# Mutating a minibinder against a bacterial decarboxylase

A tyrosine on a β-strand marks the binding site on 2-amino-3-carboxymuconate-6-semialdehyde decarboxylase from Lactobacillaceae, offering both its backbone and its ring to a 65-residue minibinder. Every structure and binding outcome described here is computed rather than measured.

Target sequence: MSEARFFPIFEMAAKLDVPLYIHPGYPTEEETNVLYKSDSYNDAVKSILSTPGFGWHMEAGIQIIRLIFSGIFDKLPNLKLISGHWGEFVPTFLNRLDEMTAPVATGLKKSFSEYYRNNIYITPSGIFEYDQMLFSLNRVGADHILWSEDYPFVKSNHAGQFLEEAPISPESKEKIAHENVEKLLHLD

Starting binder: SRLLERIRLFIIDFDDDDITLTPVTSDDDDDDVTVTVTVDEEEGTLTITITDGDDGDTFEFTFDL

The binder's first strand pairs with the backbone of target P19, Y21 and H23. Other binder strands cover a target helix bearing P8, I9, M12 and L16. All mutations are in the binder, and each mutant is compared with the baseline, the best design so far.

## 1. R8P+F10Y+F63M

Against the starting baseline, this mutant is predicted to bind far more weakly. Originally, binder R8 contacts target L185 and L187, while binder F10 and F63 both meet target M12. The mutant has no reliable placement. Proline may distort the pairing strand, but the three mutations cannot be separated.

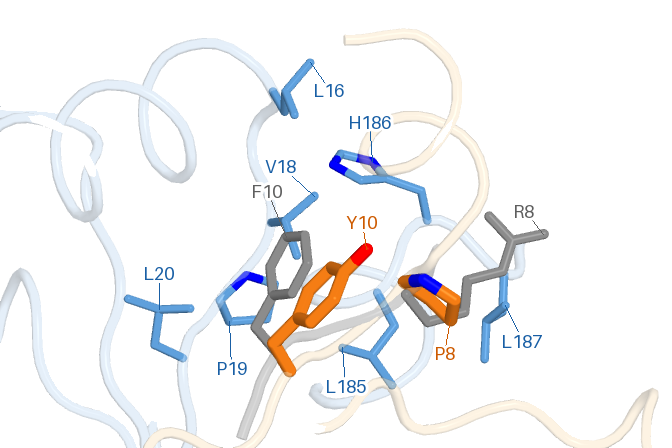
F10Y and R8P near target L16, V18, L20 and L185, with old side chains gray, new ones orange and target residues blue. Throughout, dashed lines are the polar contacts of just the one model drawn; some don't hold up in repeat predictions, and the text doesn't count them.

## 2. L9M+I19A

With L9M+I19A, predicted binding is comparable, and the baseline stays. Binder M9 keeps target P19 and F153 while exchanging L185 for P152. On strand 2, the short A19 keeps target F6 but loses I9. New contacts from binder F14 to target F6 and F10 may compensate.

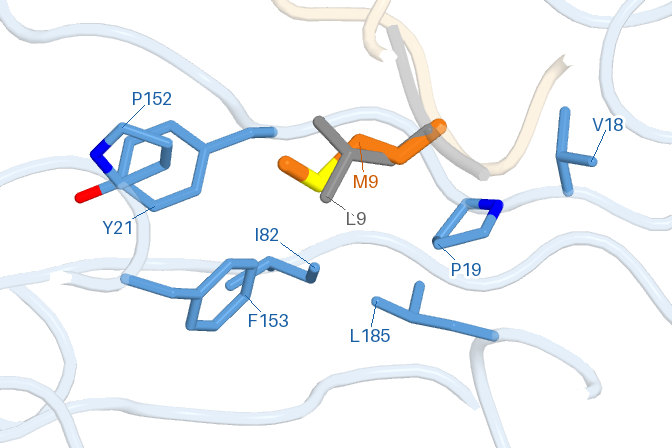
L9M among target P19, P152, F153 and L185.

## 3. F14Y+L21E+F63M

Modelling indicates that these mutations greatly weaken the interface. In the baseline, binder F14 touches target M1, binder L21 rests on target I9, and binder F63 covers target P8, E11 and M12. No dependable complex emerges for the mutant. A carboxylate facing the nonpolar target I9 is one plausible cause.

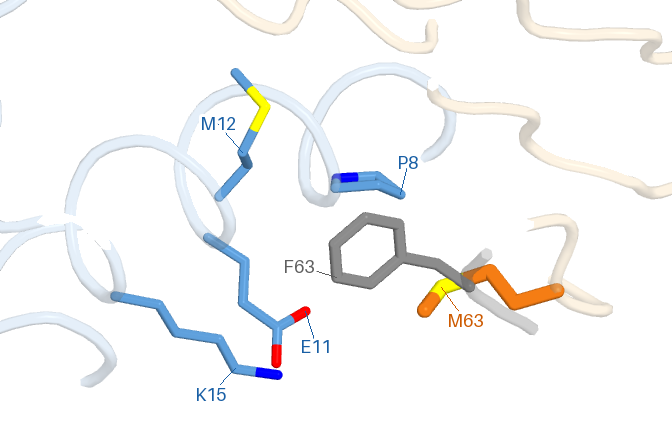
F63M overlaid on the earlier pose, beside target P8, E11 and M12.

## 4. F14K+I19V+L21V

This mutant is expected to bind much more weakly than the baseline. Lysine replaces the ring beside target M1, and the valines shorten two strand 2 side chains that cover target I9. Reduced hydrophobic coverage could be responsible, although the mutant's position is too uncertain to assign contacts.

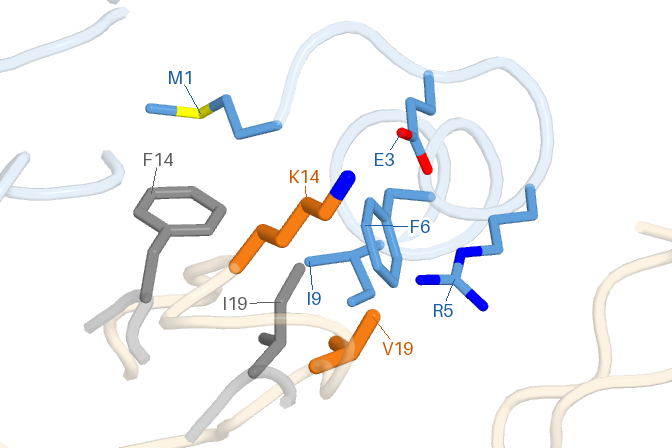
F14K and I19V overlaid on the earlier pose, near target M1, F6 and I9.

## 5. F10V+F14W

If F10V+F14W is introduced, modelled binding is similar, and neither mutation is kept. Binder V10 preserves the backbone hydrogen bonds and contact with target L20, but loses target M12, L16 and V18. Binder W14 reaches beyond target M1 to I22, H23, G25 and Q63, possibly offsetting that loss.

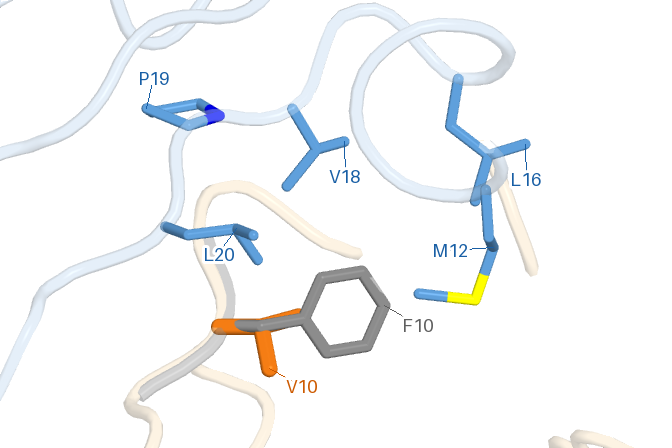
F10V beside target M12, L16, V18 and L20.

## 6. R8I+D13T

The prediction is that R8I+D13T leaves interface strength about the same, so the baseline stands. Binder I8 retains target L185 but not L187, and binder T13 lacks the aspartate's hydrogen bond to target H23. That bond appears dispensable here, though added packing by binder I12 and F14 may mask its loss.

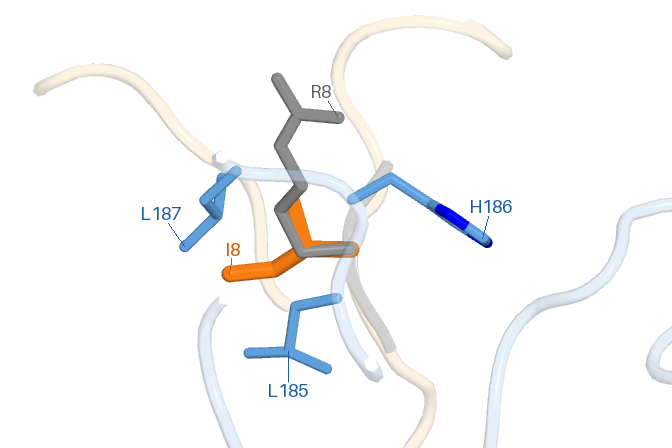
R8I next to target L185, H186 and L187.

## 7. R8H+F10I+L65K

Relative to the baseline, this mutant has weaker predicted binding. Binder H8 adds a hydrogen bond to the target L185 backbone, but binder I10 loses target M12 and L16. Binder K65 gives up the leucine's contact with target R5, perhaps because like charges repel.

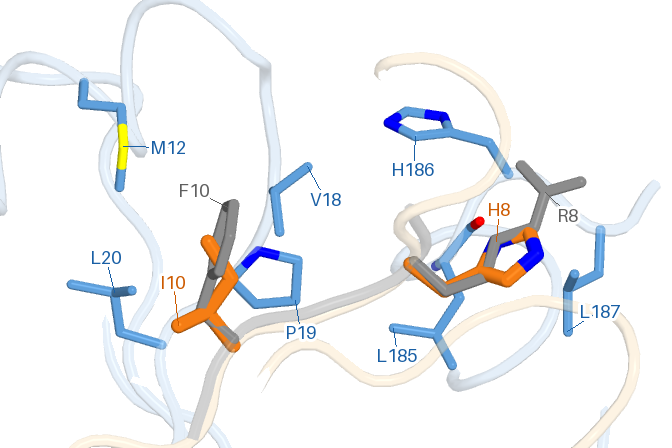
F10I and R8H with target V18, L20, L185 and L187.

## 8. I7L+I48L+F63L

With these three leucines, binding is expected to be poorer. Binder L7 settles against target V18, and binder L63 keeps the phenylalanine's partners. However, binder L48 holds target M12 without I9, and binder F10 loses target L16. The branching of isoleucine may fit the helix better at position 48.

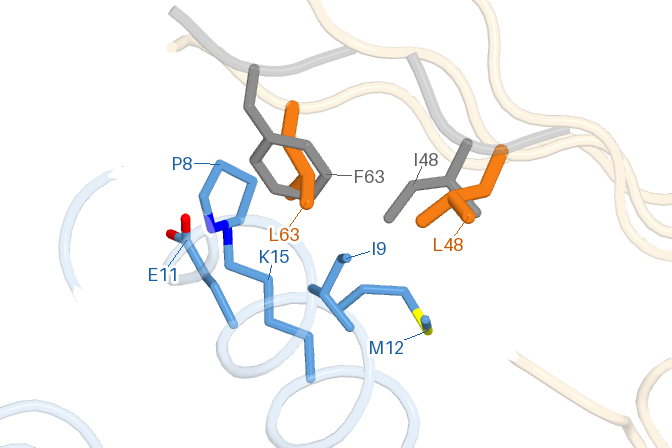
F63L and I48L against target P8, I9, E11 and M12.

## 9. R8F+L9E+I12L

According to the model, this combination severely weakens the interface, and no trustworthy arrangement emerges. All three mutations lie on the pairing strand. Binder L9 ordinarily sits among target P19, F153 and L185, where glutamate would probably shed water without finding a compensating charge. Its individual effect is untested.

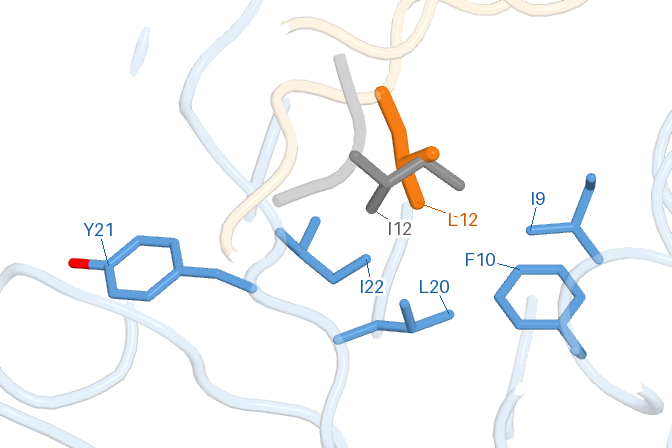
I12L near target F10, L20, Y21 and I22.

## 10. L9M+F10L+F63Y

This mutant is predicted to bind more tightly than the baseline, and all three mutations carry forward. Binder M9 keeps target P19 and F153, trading L185 for I82. Binder L10 maintains strand pairing and packing on target V18 and L20, but loses M12 and L16. Binder Y63 contacts only target P8, while binder E41 gains a salt bridge to target R5. With several contacts lost, the gain is not readily explained or credited to one mutation.

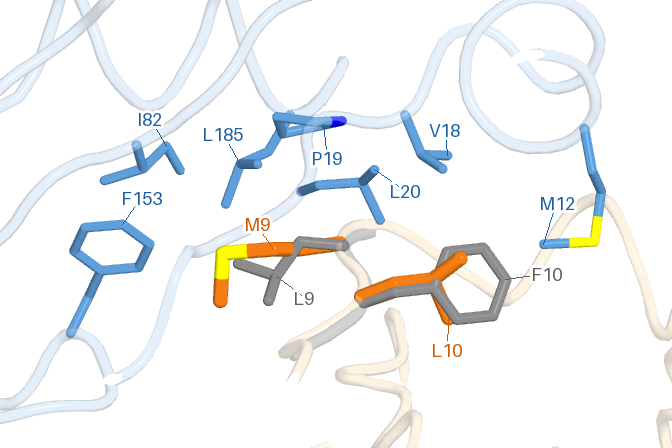
F10L and L9M among target V18, P19, L20, I82 and F153.

## 11. L10W+I12L+D13V

If these mutations are added to the new baseline, computed binding is poorer. Binder W10 reaches target M12, and binder L12 adds target F10 and L20. Meanwhile, binder V13 loses the hydrogen bond to target H23, and binder F14 leaves target M1. The added packing apparently fails to offset these losses or a poorer fit.

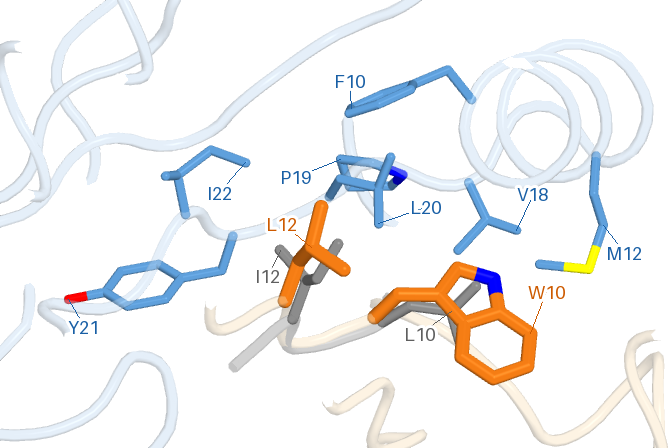
L10W and I12L beside target F10, M12, L20 and I22.

## 12. I11W+I48Y+L65W

Modelling suggests that these mutations sharply weaken the interface, leaving the binder without a credible placement. Beforehand, binder I11 lies against target Y21, binder I48 against target I9 and M12, and binder L65 against target R5. Large aromatic rings may crowd one or more of these sites.

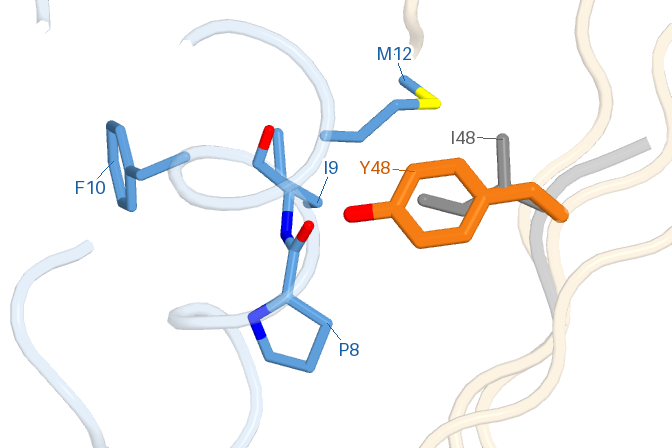
I48Y near target P8, I9 and M12.

## 13. I48A+F61L

Compared with the baseline, this mutant is predicted to bind far more weakly. Binder A48 retains target M12 but loses I9, whereas binder L61 packs on target M12, which the phenylalanine only grazed. Alanine may leave a gap over the helix, though losing the neighbouring ring could also matter.

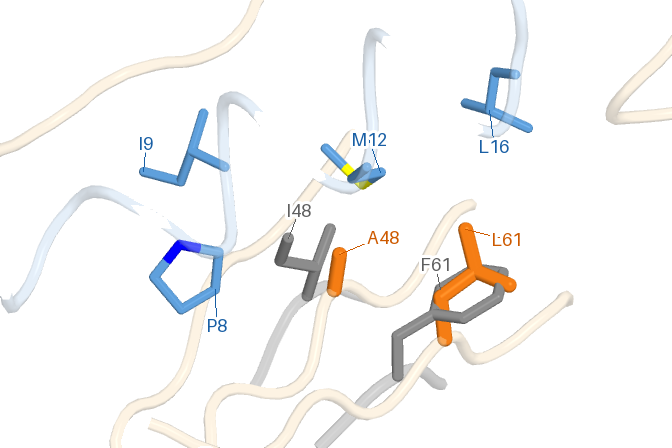
I48A and F61L facing target I9, M12 and L16.

## 14. V37L+E41H+L65E

With this combination, binding is expected to be poorer. Binder L37 touches target I9 just as valine did. Target R5, however, loses both its salt bridge to binder position 41 and its packing against position 65, a likely source of the decline. Despite its complementary charge, binder E65 makes no stable contact.

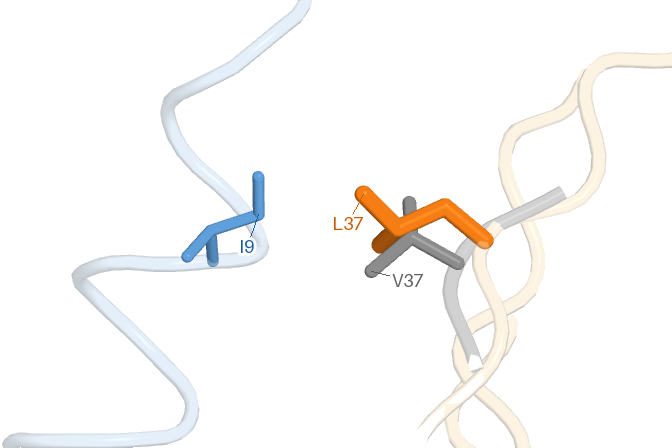
V37L beside target I9.

## 15. D28G+I50F

The model indicates that D28G+I50F strengthens the interface, and both mutations are kept. On strand 4, binder F50 reaches target M12, where isoleucine made no lasting contact. Binder L10 and Y63 also gain target M12, and binder F61 regains target L16. The ring plausibly completes a hydrophobic cluster around the methionine. Loop position 28 has no steady target contact before or after, but an indirect contribution from glycine remains possible.

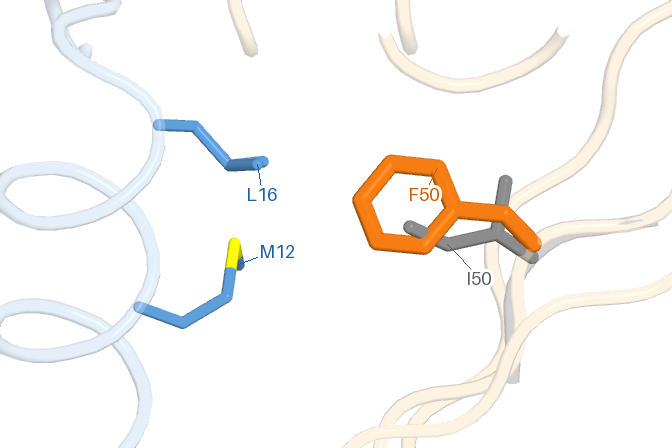
I50F with target M12 and L16.

## Final design and target preferences

The best design carries L9M+F10L+D28G+I50F+F63Y. Its interface is confidently modelled, and its predicted binding is far better than that of the starting binder.

Final binder: SRLLERIRMLIIDFDDDDITLTPVTSDGDDDDVTVTVTVDEEEGTLTITFTDGDDGDTFEFTYDL

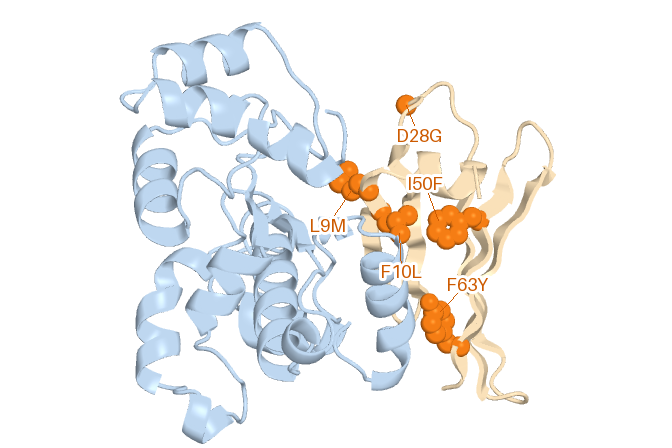
The final complex, with the target pale blue, the binder pale orange and side chains that differ from the start as orange spheres.

The predictions favor a binder strand whose positions 10 and 12 pair with the backbone of target P19, Y21 and H23. Nonpolar side chains suit this strand: methionine or leucine at 9 against target P19 and F153, leucine at 10 against target V18 and L20, and isoleucines at 11 and 12 against target Y21 and I22. Position 10 need not be aromatic.

They also favor a close hydrophobic fit over the helix. Binder L21, V37 and I48 cover target I9, while binder L10, I48, F50, F61 and Y63 surround target M12. Leucine at binder position 65 suits the contact with target R5.

The changes to avoid are proline in the pairing strand, charges at binder positions 9, 21 or 65, replacement of I48, and loss of the ring at 61 or 63. Each appears only in mutants with weaker predicted binding, though always alongside other mutations.